# Design review of a minibinder against a bacterial PIN domain-containing protein

The target is a bacterial PIN domain-containing protein. The site lies mostly on its helices, with a short stretch of loop, and the binder is a helical minibinder of 70 residues.

Target sequence: MRKVLIIDTSLLCVWLKVYGMEVCGSDNNRWNFERVERKIQEEMAKSTTLVLPLATVVETGNHIAQARAKQYETAEAFARIITYAAQETSPWAAFSEQIILWEAQALKELADQFPNLAKQKTSMGDASIVILGQHYYHKAYHVEFLTADEQLKAQEPPPPATPLRRSDRRVNKP

Starting binder sequence: MSPEEEKEKIEAFMGQFQFILGLFENADEALARLGESDDEEEQEAIIAEILSLLAEIIRGVQSFLKIVAQ

Here is the predicted structure of the unmutated complex.
């Protein structure tokens, strides 16, 4: 069974050691570099695909730009990861796949969801992560959000029954 | 790559994020306006605005990826 790990901004900032953002989460669920690195290495050992949402890329870049120190060092490490994703270097999902989804079917699906997202006051960043997770879920991936945000984590798709079948959609699940 | 070339690449990299972030903030504000709107014509216009901003964000990211891949 294929798995994706969708990485949010705060966790990526911890992993890149962005100045001023080296720890996130609550005292009972704290993430530091060592914990993030261990999680990512465990997932890579399982052949999990790592996914950078567009919102994560933009927000992380902004945090690096606004950091009071280590801007070039951190930007260099970040650019390396972006380059791997742009060049389809394993374990990173290709940006071209994500961008194509936004330009084609994802935009239509997103527009259908705008009224509900507006009612829930969901940020554009969180919305993009949820929609990206649904995209991989519909492709029969096990989807995990790497986030310290409990509300976002709660919107993680359930693990698929192995495998997902056409008859499940027709017979109305429980 | 020389140190000067690397610095210029990083500076262009960071400047692109500030531009894209502004587009993203505009989309966020538009989504909030949609939630406050009761007029169907206004709602349709706001949805079109959000889609236009997302298209610009995508183009900005594609341009950024060209800079990084050089």
């Amino acid at each position: 069974m294929r798995k994706v790990l969708i990485i949010d901004t705060s966790l990526l900032c911890v992993w890149l050691k962005v100045y001023g953002m080296e720890v996130c989460g609550s005292d009972n669920n704290r993430w530091n570099f060592e914990r993030v690195e261990r999680k990512i290495q465990e997932e890579m050992a399982k052949s999990t695909t790592l996914v950078l949402p567009l919102a994560t890329v933009v927000e992380t870049g902004n945090h690096i730009a606004q950091a009071r120190a280590k801007q070039y060092e951190t930007a260099e490490a970040f650019a390396r990861i972006i380059t791997y994703a742009a060049q389809e270097t394993s374990p990173w999902a290709a940006f071209s796949e994500q961008i194509i989804l936004w330009e084609a079917q994802a935009l239509k699906e997103l527009a259908d969801q705008f009224p509900n997202l507006a009612k829930q006051k969901t940020s554009m960043g969180d919305a993009s992560i949820v929609i990206l997770g649904q995209h991989y879920y519909h492709k029969a991936y096990h989807v995990e959000f790497l986030t310290a945000d409990e509300q976002l984590k709660a919107q993680e798709p359930p693990p698929p029954a192995t495998p997902l079948r056409r008859s499940d959609r027709r017979v109305n699940k429980p | 790559m020389s140190p000067e070339e690397e610095k210029e690449k990083i500076e262009a990299f960071m400047g692109q994020f500030q531009f894209i972030l502004g587009l993203f903030e505009n989309a966020d504000e538009a989504l909030a306006r949609l939630g406050e709107s009761d007029d169907e014509e206004e709602q349709e216009a706001i949805i079109a605005e959000i889609l236009s901003l997302l298209a610009e964000i995508i183009r900005g990211v594609q341009s950024f990826l060209k800079i990084v891949a050089q």

All structures and binding effects described here are computed rather than measured. Each trial mutates the parent sequence, meaning the best design so far, and is compared with it. The first parent is the starting binder, which cannot be placed on the target with confidence.

## Trial 1: F13M

Predicted binding after F13M is about the same. A flexible methionine replaces an aromatic ring in binder helix 1, but neither version has a reliable pose from which to read contacts. Phe13 stays.

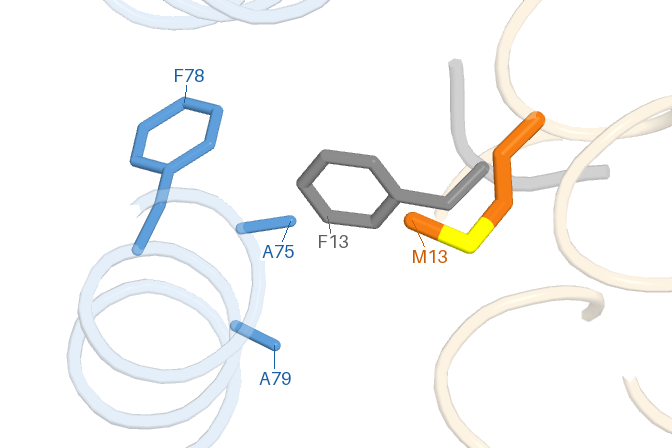
F13M, with the old side chain in gray, the new one in orange, and target Ala75, Phe78 and Ala79 in blue. In every panel, a dashed line is a polar contact in that particular model; some don't hold up in repeat predictions, and the text doesn't count them.

## Trial 2: E6H and I58Y

It would seem that E6H and I58Y together leave predicted affinity about where it was. Binder helix 1 loses a negative charge and helix 2 gains a large aromatic group. The pose remains uncertain, and neither mutation is kept.

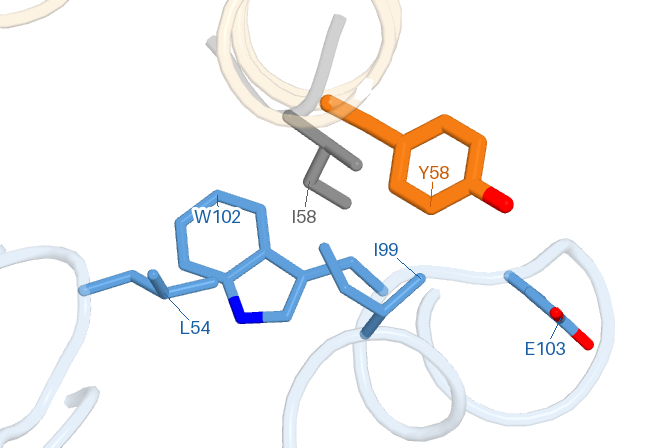
I58Y with target Leu54, Ile99, Trp102 and Glu103.

## Trial 3: K7E and L34P

In the K7E and L34P double mutant, predicted target binding is diminished. Proline could disturb binder helix 1, but the charge reversal in the same helix may also matter, and there is no trustworthy pose to consult. Both are dropped.

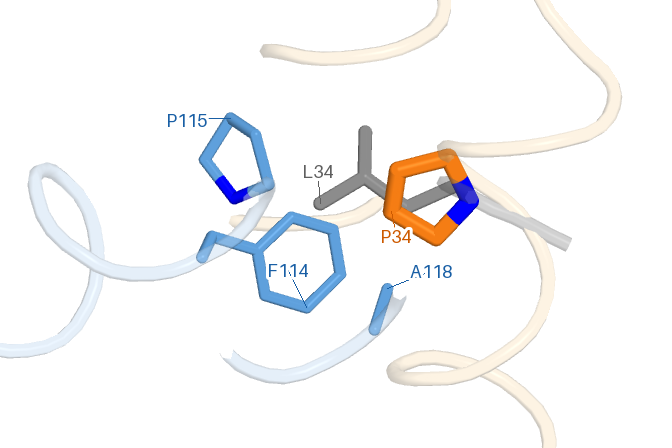
L34P with target Phe114, Pro115 and Ala118.

## Trial 4: L21A

The complex between the target and the L21A variant is predicted to be tighter than that of the parent sequence. The binder now takes a well-defined pose, with Ala21 of helix 1 resting against target Asn62. A plausible reading is that the helix passes so close here that a methyl group fits where leucine cannot. L21A is carried forward.

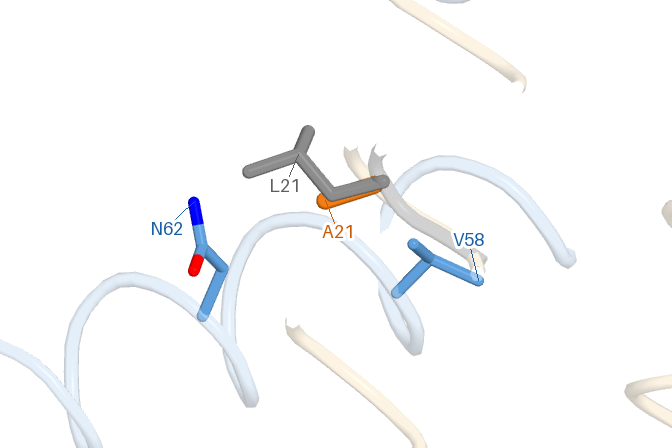
L21A with target Val58 and Asn62.

## Trial 5: L34K

As for L34K, the binder is predicted to end up binding far worse. Leu34 in binder helix 1 lies against target Phe114 and Ala118, and with lysine the pose is no longer reliable. Bringing a charge onto this nonpolar patch probably costs hydration with nothing in return. Leu34 stays.

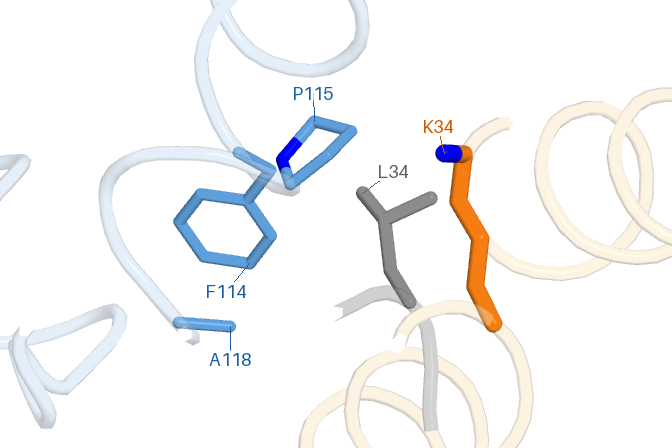
L34K beside target Phe114, Pro115 and Ala118.

## Trial 6: L31A

Here the binder carries L31A and underperforms the parent sequence in predicted binding. Leu31 of binder helix 1 nestles among target Phe114, Ala118 and Met124, whereas the alanine variant cannot be placed confidently. Alanine is likely too short to fill this hydrophobic space, and the mutation is dropped.

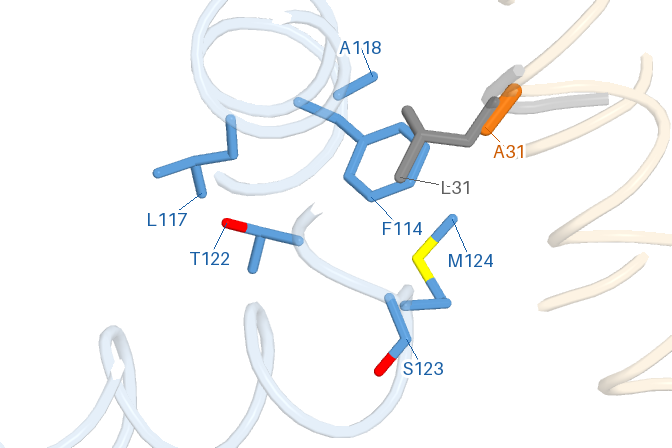
L31A among target Phe114, Leu117, Ala118 and Met124.

## Trial 7: G35D

Predicted binding after G35D is weaker. Both glycine and aspartate at this helix 1 position only graze target Ala118. Farther along the binder, Glu11 loses a hydrogen bond to target Tyr72 and Met14 loses its packing on that ring, although Glu6 also moves clear of the like-charged target Glu76. The aspartate may shift how the helix sits, but its own contacts do not explain the result. Gly35 stays.

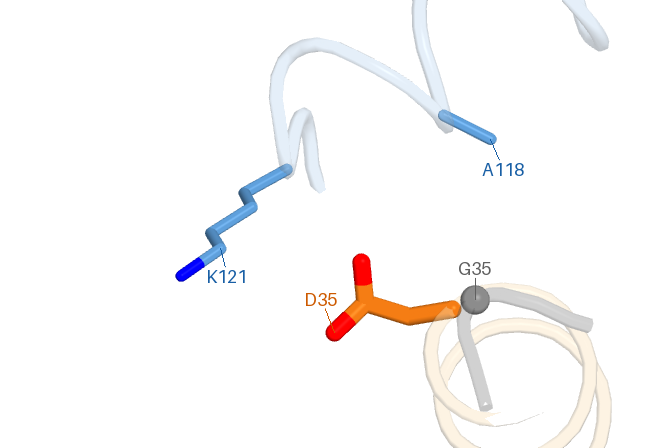
G35D near target Ala118 and Lys121, with the old binder laid onto the new pose.

## Trial 8: Q62K

Q62K would seem to leave computed affinity roughly unchanged. In binder helix 2, lysine keeps glutamine's contact with target Ile99 and adds a salt bridge to target Glu103. Water competes for both charges, which may be why the pair brings no clear gain. The mutation is not kept.

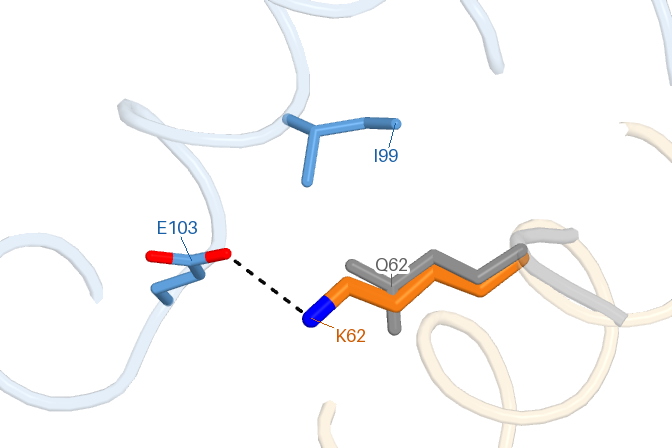
Q62K with target Ile99 and Glu103.

## Trial 9: Q18S

In mutant Q18S, modelled target binding is preserved. Gln18 of binder helix 1 leans on target Ala65, while serine instead forms a hydrogen bond with target Asn62. The trade appears about even, and Gln18 stays.

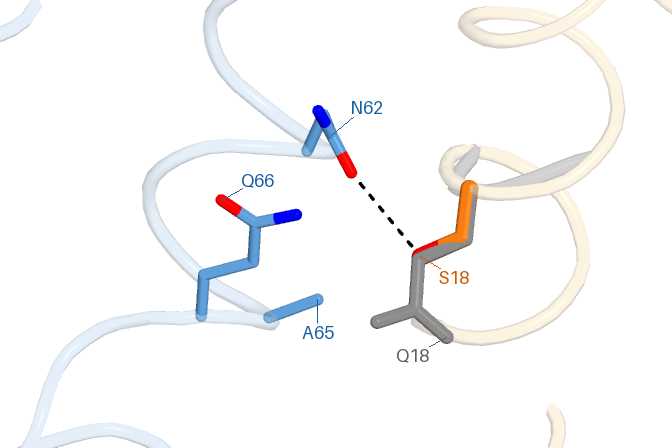
Q18S with target Asn62, Ala65 and Gln66.

## Trial 10: Q18M

The complex with the Q18M variant is expected to be about as tight as the parent's. Methionine touches target Ala65 as glutamine does. Binder Phe24 and Ile47 pick up target Gly125 and Pro115, respectively, while binder Met14 and Leu54 lose target Tyr72 and Met124. With three quite different side chains faring alike, position 18 seems permissive. The parent sequence is unchanged.

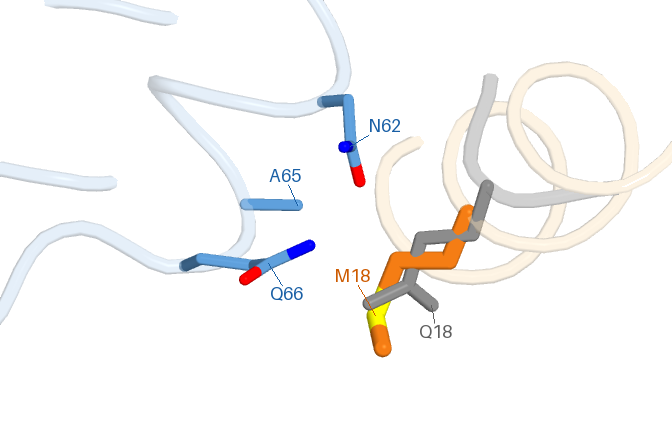
Q18M beside target Asn62, Ala65 and Gln66.

## Trial 11: F17L

With F17L, the binder ends up with far better predicted binding. Leucine in binder helix 1 meets the same target residues as phenylalanine: Val57, Val58, Gly61 and Phe78. The differences lie elsewhere. Binder Ile10 gains target Ala75, and binder Met14 moves from target Tyr72 to Gly61. Binder Glu11 gives up its hydrogen bond to target Tyr72, and binder Leu31 its contact with target Ala118.

The smaller side chain probably lets the helix settle more comfortably while covering the same nonpolar patch, though the contacts alone do not account for so large a gain. F17L is carried forward.

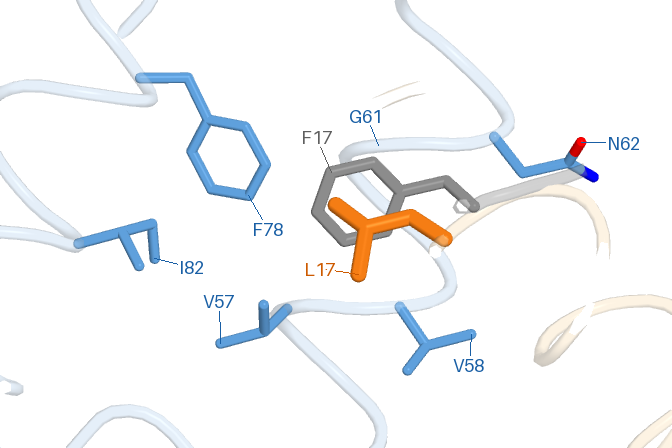
F17L among target Val57, Val58, Gly61 and Phe78.

## Trial 12: I58S

This binder, carrying I58S, is predicted to outperform the parent sequence. Ile58 of binder helix 2 packs against target Ile99 and Trp102. Serine gives up the first, keeps the second and adds a hydrogen bond to the backbone of that tryptophan. Binder Phe24 also gains target Gly125, while binder Leu54 loses target Trp102.

A small side chain able to reach the backbone seems to suit this spot. The bulky tyrosine of trial 2 offers little comparison, since it comes with another mutation and an uncertain pose. I58S is carried forward.

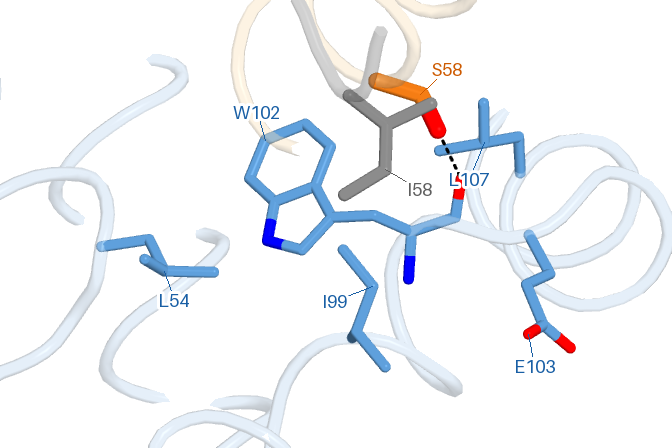
I58S with target Leu54, Ile99, Trp102, Glu103 and Leu107.

## Trial 13: F13M and V61I

Binding after F13M and V61I is predicted to be stronger. In binder helix 1, Met13 keeps phenylalanine's contacts with target Ala79 and Ile82. In helix 2, Ile61 keeps valine's contact with target Leu54 and also reaches target Trp102. Binder Leu17 and Val68 lose target Phe78 and Ala86, respectively.

Isoleucine's extra carbon may improve packing, but neither mutation can take the credit, because the only test of F13M alone uses a different parent with no settled pose. Both are carried forward.

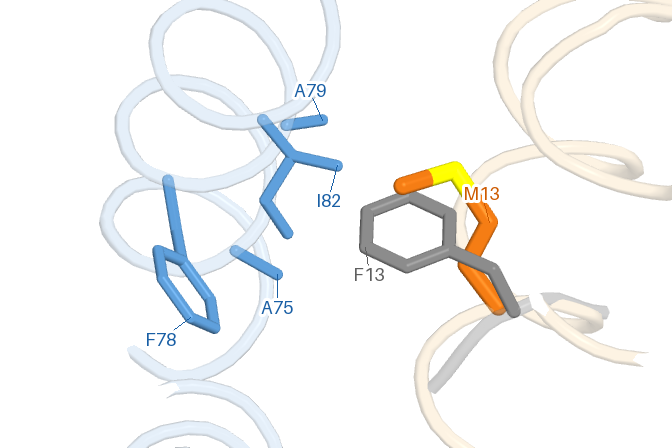
F13M with target Ala75, Phe78, Ala79 and Ile82.

## Trial 14: L51I

It would seem that L51I leaves predicted affinity where it was. This helix 2 side chain trades target Leu107 for Ala111 and Phe114. Binder Leu65 gains target Ile99, while binder Leu31 is out of contact with target Ala118. One set of nonpolar contacts apparently serves as well as the other, and Leu51 stays.

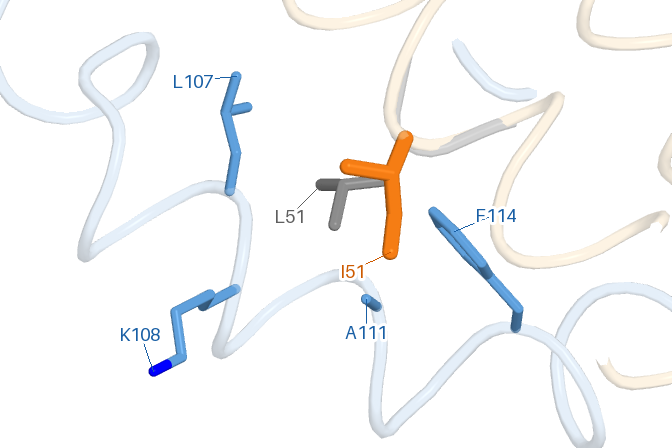
L51I with target Leu107, Lys108, Ala111 and Phe114.

## Trial 15: I61L

In mutant I61L, computed target binding is preserved. Both isomers reach from binder helix 2 to target Leu54 and Trp102, which suggests that the position of the branch matters little. Ile61 stays.

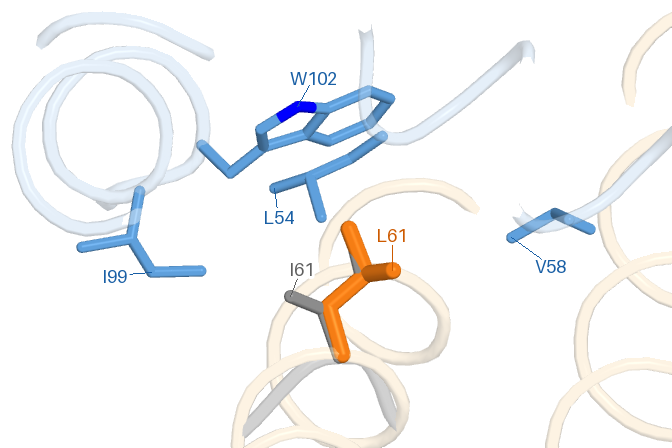
I61L among target Leu54, Val58, Ile99 and Trp102.

## Trial 16: L51M

The target and the L51M variant are predicted to bind about as tightly as the parent pair. Methionine retains target Leu107 and extends to Lys108, Ala111 and Phe114, and binder Leu65 gains target Ile99. The wider contact brings no evident benefit, perhaps because holding a flexible side chain still has its own cost. The mutation is not kept.

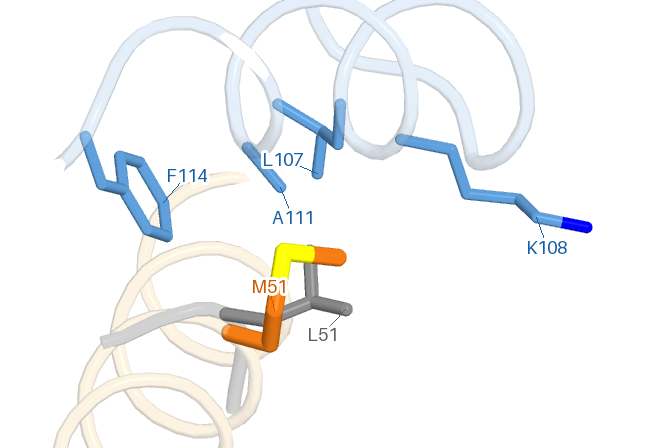
L51M beside target Leu107, Lys108, Ala111 and Phe114.

## Trial 17: L17R

As for L17R, the binder is expected to bind worse. Arginine keeps leucine's contacts with target Val57, Val58 and Gly61, and forms hydrogen bonds to target Asn62 and the Val58 backbone. Its neighbors in binder helix 1 lose packing, however: Met14 with target Ala75, Gln18 with target Ala65, and Ala21 with target Asn62.

New contacts from binder Met14 to target Phe78 and from binder Leu65 to target Ile99 apparently do not compensate. Like phenylalanine, arginine may be too large here, and it also brings a charge to a nonpolar patch. Leu17 stays.

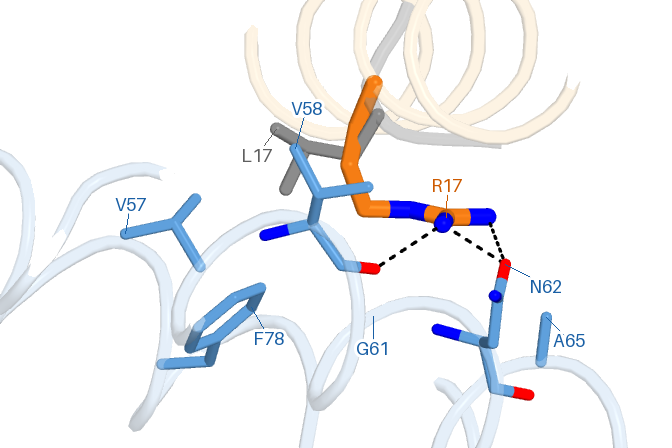
L17R with target Val57, Val58, Gly61, Asn62, Ala65 and Phe78.

## Trial 18: N26Q and A55E

Here the binder carries N26Q and A55E, and matches the parent sequence in predicted binding. Position 26 in binder helix 1 makes no lasting target contact with either amide, and position 55 in helix 2 only brushes target Leu107 before and after. Both seem peripheral, and neither mutation is kept.

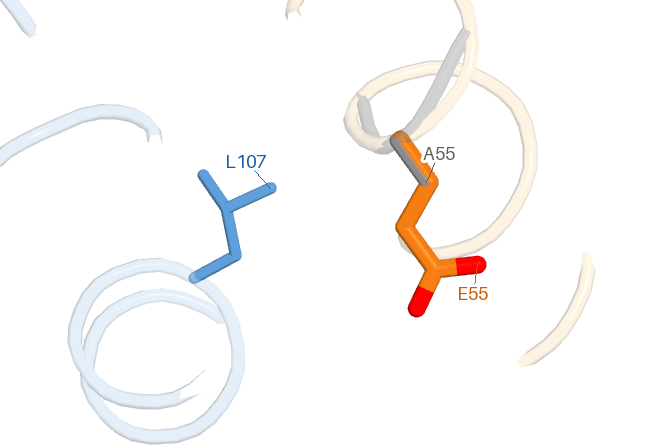
A55E near target Leu107.

## The final design and what the target wants

The best design is that of trial 13, which carries F13M, F17L, L21A, I58S and V61I. It is predicted to bind far better than the start, with a confidently modelled interface.

Final binder sequence: MSPEEEKEKIEAMMGQLQFIAGLFENADEALARLGESDDEEEQEAIIAEILSLLAEISRGIQSFLKIVAQ

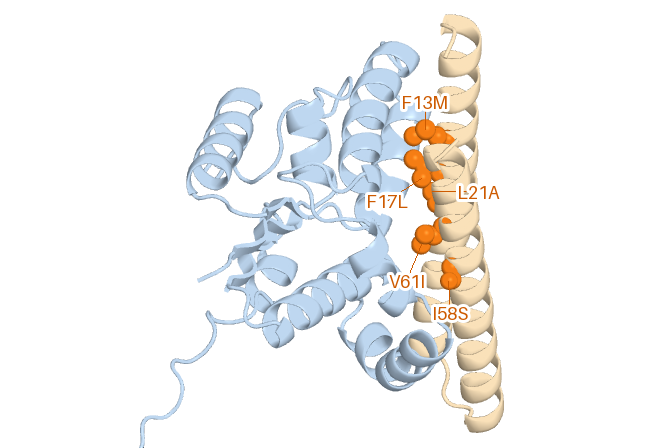
The final complex, with the target in pale blue, the binder in pale orange and the side chains that differ from the start as orange spheres.

The predictions favor two binder helices presenting a mostly nonpolar face, with modest side chains at its center. On helix 1, they favor leucine at 17 against target Val57, Val58 and Gly61, and alanine at 21 against target Asn62. They also favor keeping binder Leu31 and Leu34 on target Phe114 and Ala118. On helix 2, they favor serine at 58, hydrogen-bonded to the backbone of target Trp102, and isoleucine or leucine at 61, tested alongside methionine at 13.

Other binder residues contribute in the model but are untested. Ile10, Met14, Phe24 and Leu54 each pack broadly on the target, and Asp28 forms a hydrogen bond to the backbone of target Met124. Binder positions 18, 26, 51, 55 and 62 tolerate the mutations tried.

The predictions argue against bulk at binder positions 17 and 21, a shortened side chain at 31, positive charge at 17 or 34, and aspartate at 35. Overall, they favor side chains that fit the available space over those that merely add contacts or a salt bridge.